Our target is the RCK C-terminal domain of the potassium uptake protein TrkA from Halomonas elongata: VNVHSLRRGAAEAIEAIAHGDTQSSKVVGRAIGDIDLPSGTTIGAVVRGKEVLIAHDDVVVESGDHVILFVIDKRRIRDVERLFQV

We start from this 87-residue minibinder: MTLEELVEEVDEEDKEEAKEMLKIVKKYGKKNKQLKQDFMFVVGALVIVQSDEEEEELSPVLNKDELKTIYKEKKKEFKKLVKKLKQ

Predicted complex (target, then binder):
């Protein structure tokens, strides 16, 4: 997970990589609007290969996707890691 | 950090707009979860793009210019959703 710190605050933009399949993963195969994100977390984009997909609620996450999130509270980053954990 | 604190991180040139967006989120956000999520990303991305401070690379596939493009698109979606909710 790559992390950029924002103005010495708790908020960060992060990249999480989706792994696994629809049975093992909480995110693969789910539309962004259906994913249970940690509080204060939002998905802005999905990078698939070299293509950047703007996050709309009907975009379905696929294994291997790089999901770009904004996290208002950096303490929630571990919750994001668990969400993307297989 | 609260949504109010996030808005205060915005540079002065855009802060009033961010405050207006927050007022809309407080009014309609319980009716529409997507509105709050779009707001958080738009304002969060704006603050990152406006930052001069030392930072780690955002990602190997995403830079500030691309984040700015994403910000603009999500802001359009926020405005469309607001129109829909006001009807």
């Amino acid at each position: 997970v790559n992390v950029h710190s924002l103005r010495r605050g708790a908020a960060e933009a992060i990249e999480a990589i989706a792994h696994g399949d629809t049975q093992s993963s909480k995110v693969v195969g789910r539309a962004i609007g259906d994913i249970d994100l940690p509080s204060g977390t939002t998905i802005g984009a999905v990078v698939r290969g070299k293509e950047v997909l703007i996050a709309h609620d009907d975009v379905v996450v696929e294994s291997g996707d790089h999901v770009i999130l904004f996290v208002i509270d950096k303490r929630r980053i571990r919750d994001v890691e668990r969400l993307f954990q297989v | 950090m609260t949504l109010e604190e996030l808005v205060e991180e915005v540079d002065e040139e855009d802060k009033e707009e961010a405050k207006e967006m927050l007022k809309i989120v407080k009014k309609y956000g319980k009716k529409n979860k997507q509105l709050k999520q779009d707001f958080m990303f738009v304002v969060g991305a704006l603050v990152i793009v406006q930052s001069d401070e030392e930072e780690e690379e955002l990602s190997p596939v995403l830079n500030k210019d691309e984040l700015k493009t994403i910000y603009k698109e999500k802001k359009k979606e926020f405005k469309k959703l607001v129109k829909k909710l006001k009807q």

The site is mostly strands. The binder's helices 1 and 3 gather around the target's Thr42, Phe70 and Ile72. A binder loop passes target His4, Glu15 and Ile68, and helix 4 reaches target Val52, Ile54 and His56. Every structure and outcome we will discuss is computed, with nothing measured experimentally. Each step edits the current lead, the best design so far.

## Step 1

We begin with tyrosine in place of the binder's Leu6, arginine in place of Leu58 and leucine in place of Glu73. Computed binding goes down. The original residues rest against target Phe70 and Ile72, His4, and Ile54, respectively. The variant cannot be placed reliably, so its contacts offer no explanation.

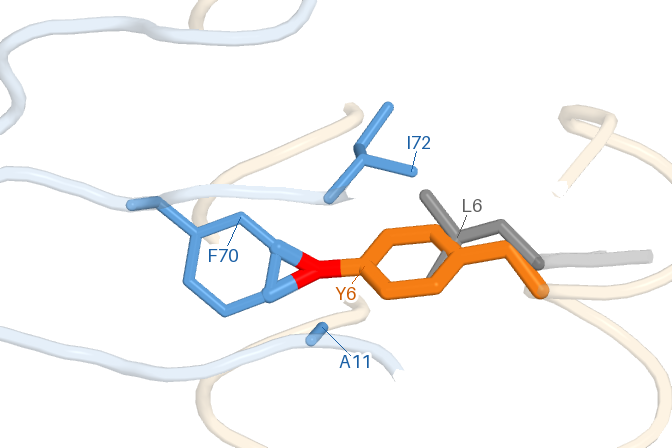
Tyrosine in place of binder Leu6 near target Phe70 and Ile72, with the old side chain gray, the new orange and target residues blue. In every panel, a dashed line is a polar contact in that particular model; only those that persist from model to model count as bonds in the text.

## Step 2

Next come glycine in place of Leu58, phenylalanine in place of Val61 and leucine in place of Glu66. The modelled interaction gets much stronger. Position 58 largely releases target His4, while position 61 moves from target Val47 to Glu15 and His66. Leu66 meets target Val52 and Ile68, where glutamate had no lasting partner. Covering those nonpolar side chains plausibly helps, though no edit is isolated. All three carry forward.

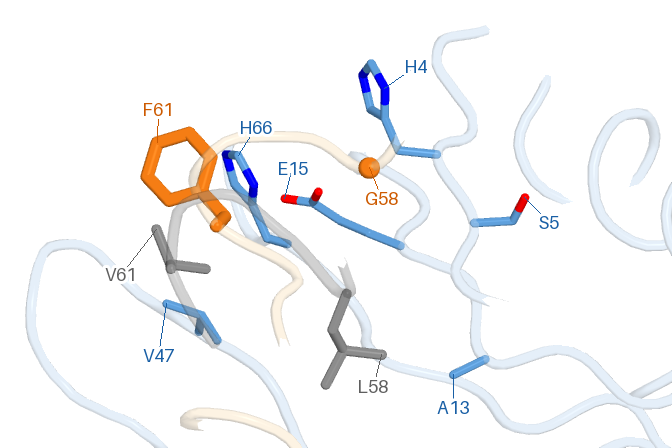
Phenylalanine in place of Val61 and glycine in place of Leu58, near target His4, Glu15 and His66.

## Step 3

With arginine in place of Met40 and isoleucine in place of Leu62, the design comes out behind the current lead in the prediction. Arg40 hydrogen-bonds to target Thr42, where methionine packed, and binder Gln37 loses its bond there. Ile62 gains target His4 but gives up Ser5, Leu6 and Ala13, suggesting that side-chain shape matters here.

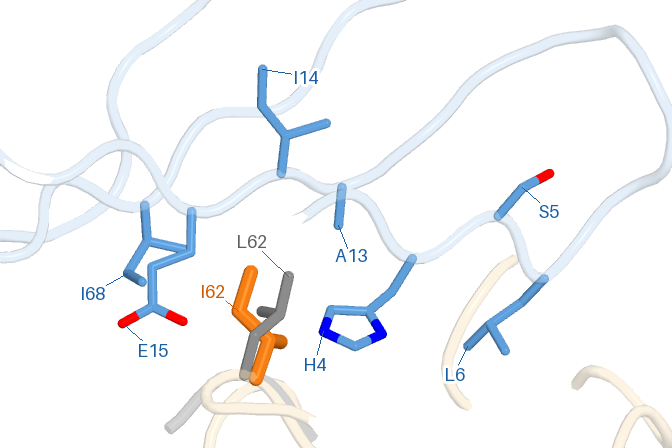
Isoleucine in place of Leu62, among target Ala13, Ile14 and Ile68.

## Step 4

Now take tryptophan in place of Phe41, glutamate in place of binder Gly44 and phenylalanine in place of Leu66. Computed binding drops sharply. Trp41 bonds to the backbone of target Ile43 but loses Thr42, Ile68 and Leu69. Phe66 also loses target Ile68, and Glu44 puts a charge against target Phe70, which glycine only grazed. The added bulk may fit this surface poorly.

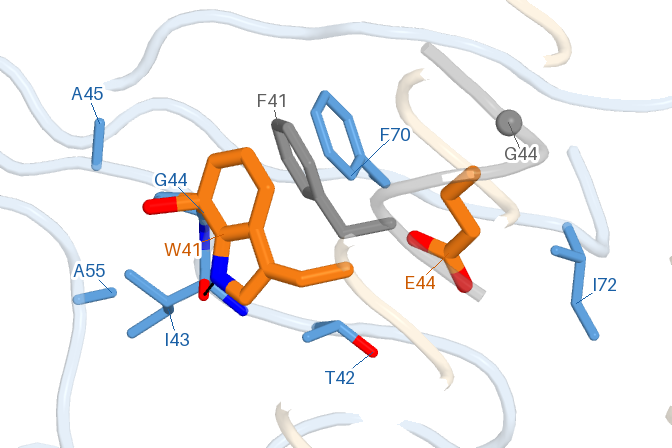
Tryptophan in place of Phe41 and glutamate in place of binder Gly44, near target Ile43 and Phe70.

## Step 5

We try tyrosine in place of binder Leu6, serine in place of Gly58 and alanine in place of Ser59. Computed binding is about level, and the current lead stays. Tyr6 keeps target Phe70 and Ile72 and adds hydrogen bonds to the backbone of Ala10, Ala11 and Ile72. Position 58 remains marginal, while Ala59 loses serine's bond to target Glu15. Gains and losses may cancel.

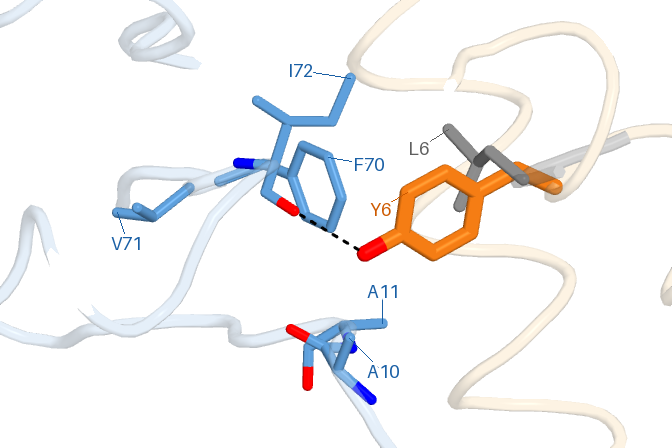
Tyrosine in place of binder Leu6, beside target Ala10, Ala11 and Ile72.

## Step 6

Asparagine in place of Met1, aspartate in place of Glu57 and tryptophan in place of Leu62 are together expected to hurt. Asn1 only skims target Ala10 and Ile72, which methionine covered, and binder Asp57 hardly engages. Trp62 reaches target His4 but loses Ser5, Ala13 and Glu15, perhaps because its ring cannot settle where leucine does.

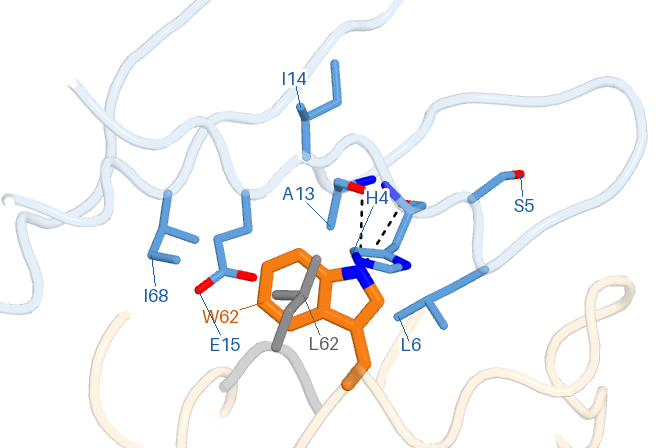
Tryptophan in place of Leu62, near target His4, Ile14 and Ile68.

## Step 7

Here we have glutamate in place of Met40, phenylalanine in place of Leu66 and methionine in place of Leu67. The modelled interaction gets weaker. Phe66 adds target Val47 to leucine's contacts, but position 40 loosens on target Gly40 and Thr42, as does position 67 on target Ala13. That lost packing may outweigh the gain.

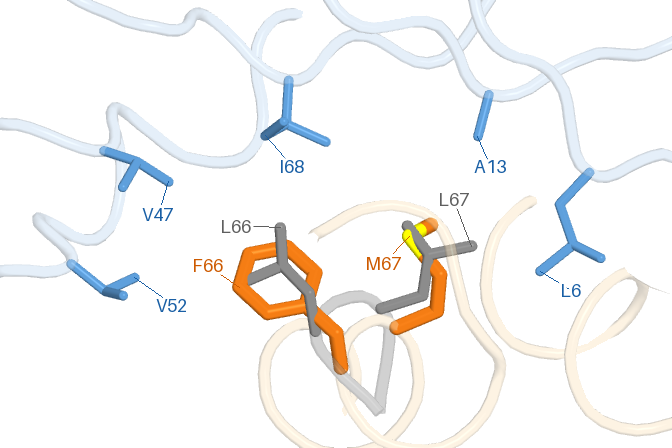
Phenylalanine in place of Leu66 and methionine in place of Leu67, near target Ala13, Val52 and Ile68.

## Step 8

Isoleucine in place of binder Leu6, with glutamine in place of Glu55, is predicted to destabilize the complex. Locally, little explains it: Ile6 keeps target Phe70 and Ile72, and position 55 loses only a faint touch on target Leu6. Farther away, binder Ile48 leaves target Phe70 and binder Lys74 leaves target Ile54, hinting at a shifted fit.

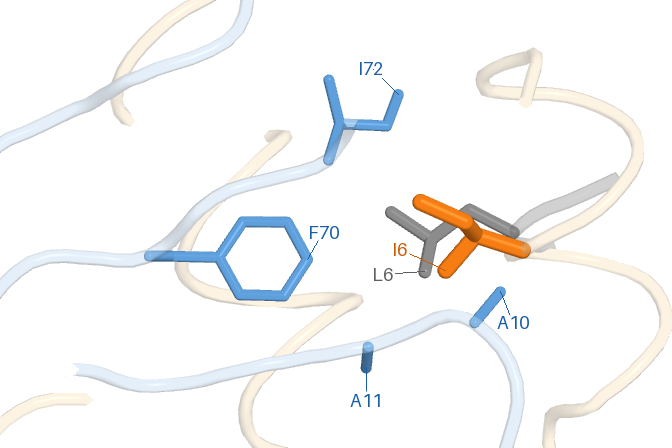
Isoleucine in place of binder Leu6, beside target Phe70 and Ile72.

## Step 9

This step puts aspartate in place of Glu9, arginine in place of Glu55 and arginine in place of Lys74. Computed binding goes down. Position 9 loses a glancing contact with target Arg8, while Arg55 settles against target Leu6. Lysine lay along target Ile54 and bonded to the Ala55 backbone; Arg74 trades both for a bond to the target's Ile43 backbone. Keeping a charge need not keep its contacts.

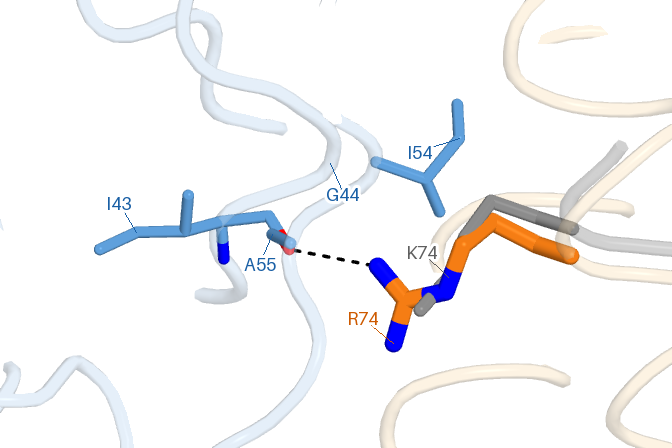
Arginine in place of Lys74, near target Ile43, Ile54 and Ala55.

## Step 10

With isoleucine in place of Glu53 and serine in place of Phe61, the prediction is essentially unchanged, and neither edit is kept. Ile53 lies against target Leu6 and Arg7, where glutamate hardly engaged. Ser61 exchanges ring packing on target Glu15 and His66 for a hydrogen bond to Glu15. In this pairing, at least, the ring seems replaceable.

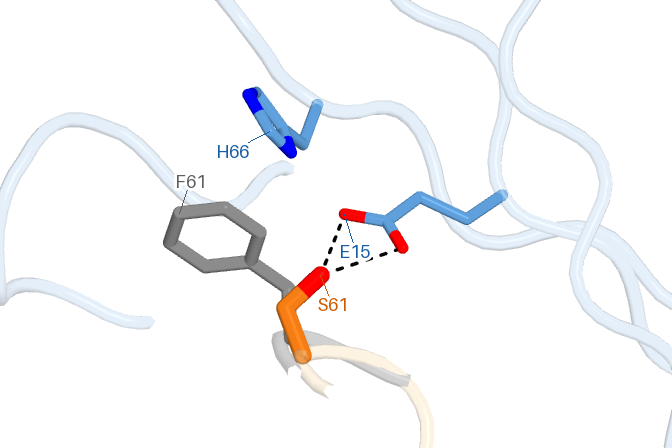
Serine in place of Phe61, beside target Glu15 and His66.

## Step 11

Consider asparagine in place of Glu9, glutamate in place of binder Val47 and glutamate in place of Leu62. The design comes out far behind in the prediction. Asn9 gains a backbone bond with target Arg7, but position 47 loses its bond and packing with target Arg8. Glu62 retains none of leucine's contacts, probably because a carboxylate is costly to bury beside target Ile14 and Ile68.

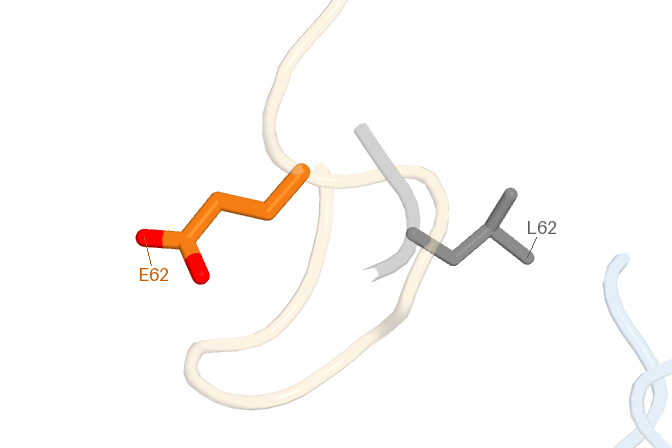
Glutamate in place of Leu62, with the old binder overlaid on the new pose and no target residue near enough to draw.

## Step 12

Serine in place of binder Leu6 and tyrosine in place of Glu53 weaken the modelled interaction. Ser6 loses target Phe70 and scarcely reaches Ile72, so it is probably too small to cover that hydrophobic patch. Tyr53 offers nothing in return, lacking even glutamate's faint contacts with target Arg7 and Arg8.

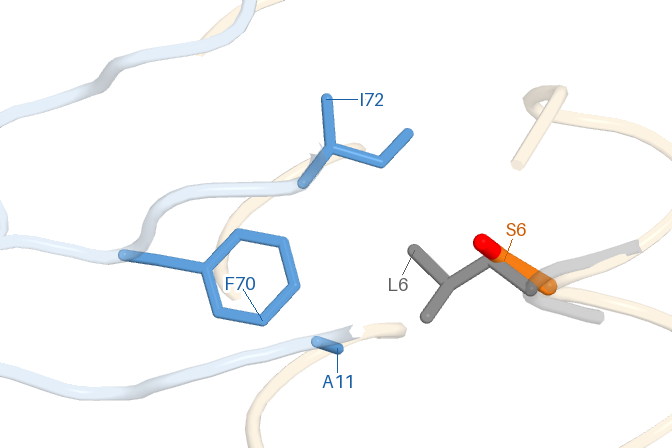
Serine in place of binder Leu6, near target Phe70 and Ile72.

## Step 13

On helix 3 we put arginine in place of Gln34 and methionine in place of Gln37. Computed binding goes up. Gln34 only brushed target Asp57, whereas arginine forms a salt bridge with it. Met37 keeps the backbone hydrogen bond with target Thr42 and adds packing there. Either the charge pairing or the nonpolar cover could be responsible, and both edits join the current lead.

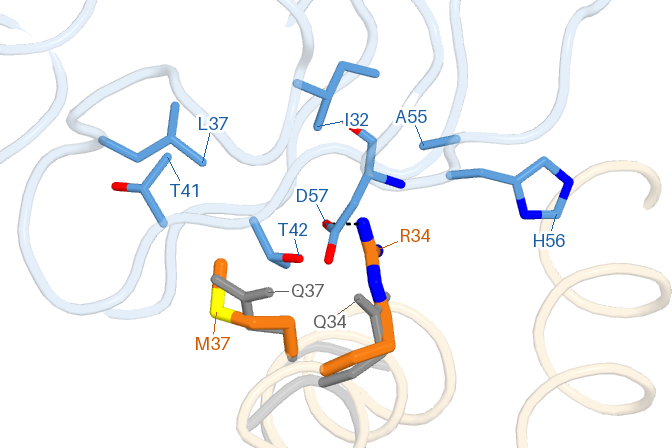
Methionine in place of Gln37 and arginine in place of Gln34, near target Thr42 and Asp57.

## Step 14

Next are glutamine in place of Leu3, glutamate in place of Arg34 and isoleucine in place of Leu62. They are predicted to destabilize the complex severely. The salt bridge with target Asp57 becomes a meeting of negative charges, a likely penalty. However, Gln3 also loses a light touch on target Ile72, and Ile62 loses target Ile68, so the cost may be shared.

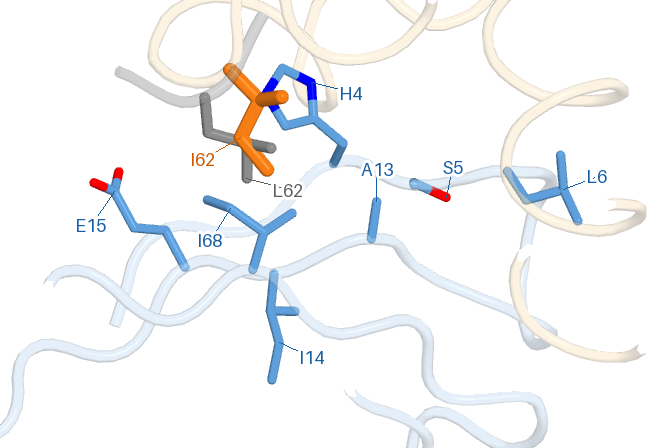
Isoleucine in place of Leu62, among target His4, Ile14 and Ile68.

## Step 15

With tyrosine in place of Gln50, glutamine in place of Glu53 and tyrosine in place of Phe61, computed binding falls. Positions 50 and 53 contribute little before or after. Tyr61 keeps target Val47 and His66 and adds Glu15. Binder Lys74 slips off target Ile54, but the contacts give no clear reason.

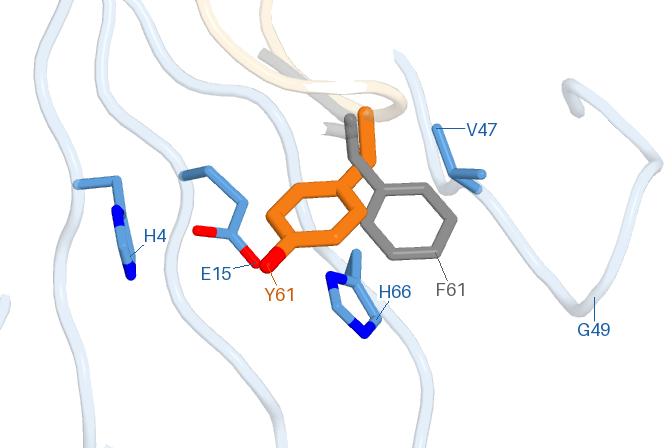
Tyrosine in place of Phe61, near target Glu15, Val47 and His66.

## Step 16

Glycine in place of Ser59, lysine in place of Thr69 and aspartate in place of Glu77 are together predicted to stabilize the complex. Position 59 gives up its hydrogen bond to target Glu15, and binder Phe61 and Leu62 gain backbone bonds with that residue. Perhaps glycine lets the loop reseat itself. Asp77 retains glutamate's bond to target His56, though not its packing, and position 69 still has no stable partner. We keep all three edits.

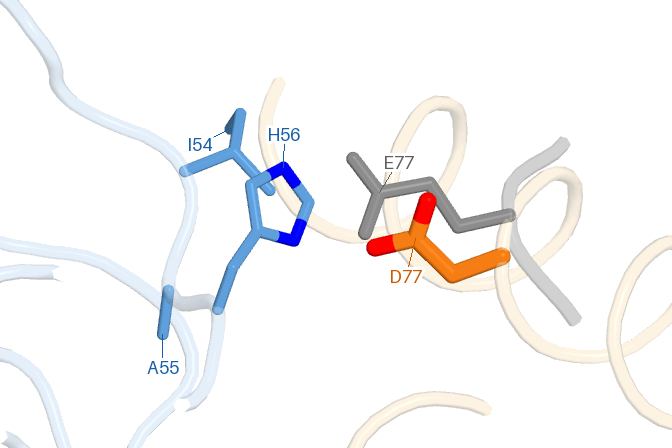
Aspartate in place of Glu77, near target Ile54, Ala55 and His56.

## Step 17

We now try isoleucine in place of Met40, histidine in place of Ile48 and aspartate in place of Glu55. The modelled interaction gets much weaker. Ile40 keeps target Gly40 and Thr42. His48 holds target Leu6 and Phe70 but loses Ala11, Glu12 and Ala13, while Asp55 leaves target Leu6. Binder Asp11 also loses its salt bridge with target Arg8. A polar ring may suit the largely hydrophobic surroundings of position 48 poorly.

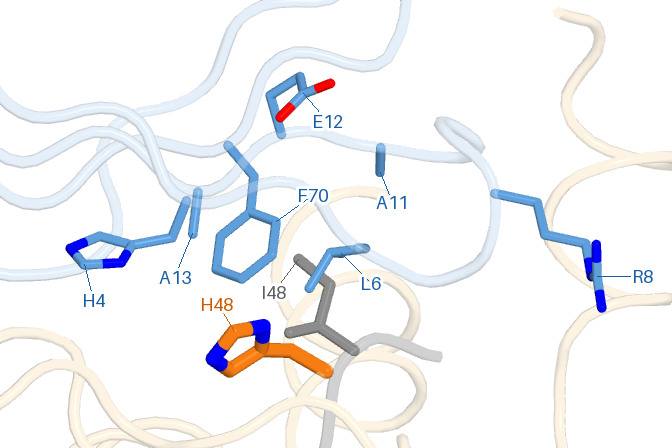
Histidine in place of Ile48, among target Leu6, Ala13 and Phe70.

## Step 18

Take just isoleucine in place of Met40 and histidine in place of Ile48. These too are expected to hurt greatly, so the loss does not require the edit at 55. His48 now bonds to the backbone of target Leu6 and Arg8, yet again loses Ala11 and Ala13. Ile40 loses target Gly40. The new hydrogen bonds apparently do not repay the lost packing, although we cannot separate the two edits.

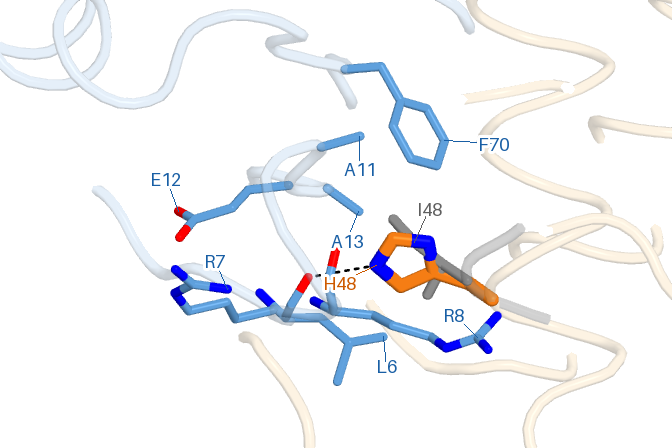
Histidine in place of Ile48, near target Leu6, Arg8 and Phe70.

## What this target wants

The best design overall comes from step 16: MTLEELVEEVDEEDKEEAKEMLKIVKKYGKKNKRLKMDFMFVVGALVIVQSDEEEEEGGPFLNKDLLKKIYKEKKKDFKKLVKKLKQ

It carries Gly58, Phe61 and Leu66 from step 2, Arg34 and Met37 from step 13, and Gly59, Lys69 and Asp77 from step 16. It comes out far ahead of the start in the prediction, with a confidently modelled interface.

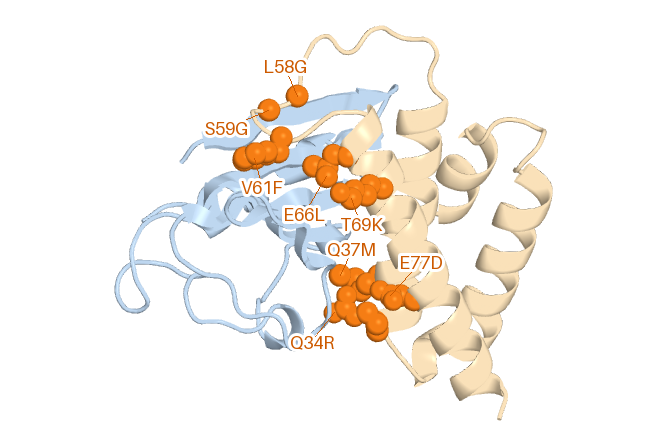
The whole final complex, with the target pale blue, the binder pale orange and side chains that differ from the start as orange spheres.

Because the edits come in groups, our lessons about single positions are inferences. The predictions favor a closely fitted hydrophobic center: binder Leu6, Phe41 and Ile48 around target Phe70, binder Leu62, Leu66 and Ile70 around target Ile68, and methionines at 37 and 40 against target Thr42. In the combinations tried, they tolerate tyrosine at binder position 6 and serine at 61.

Around that center, they favor a positive side chain at 34 facing target Asp57, lysine at 74 along target Ile54, and an acidic side chain at 77 bonding to target His56. They also favor a loop with glycines at 58 and 59 that makes backbone hydrogen bonds with target His4, Ser5 and Glu15.

They disfavor designs with a negative charge at binder position 34 or 62, a small polar residue at 6, histidine at 48, or extra bulk across 41, 44 and 66. Even swapping leucine for isoleucine at 6 or 62 accompanies weaker predicted binding, so this surface appears to care about shape as well as hydrophobicity.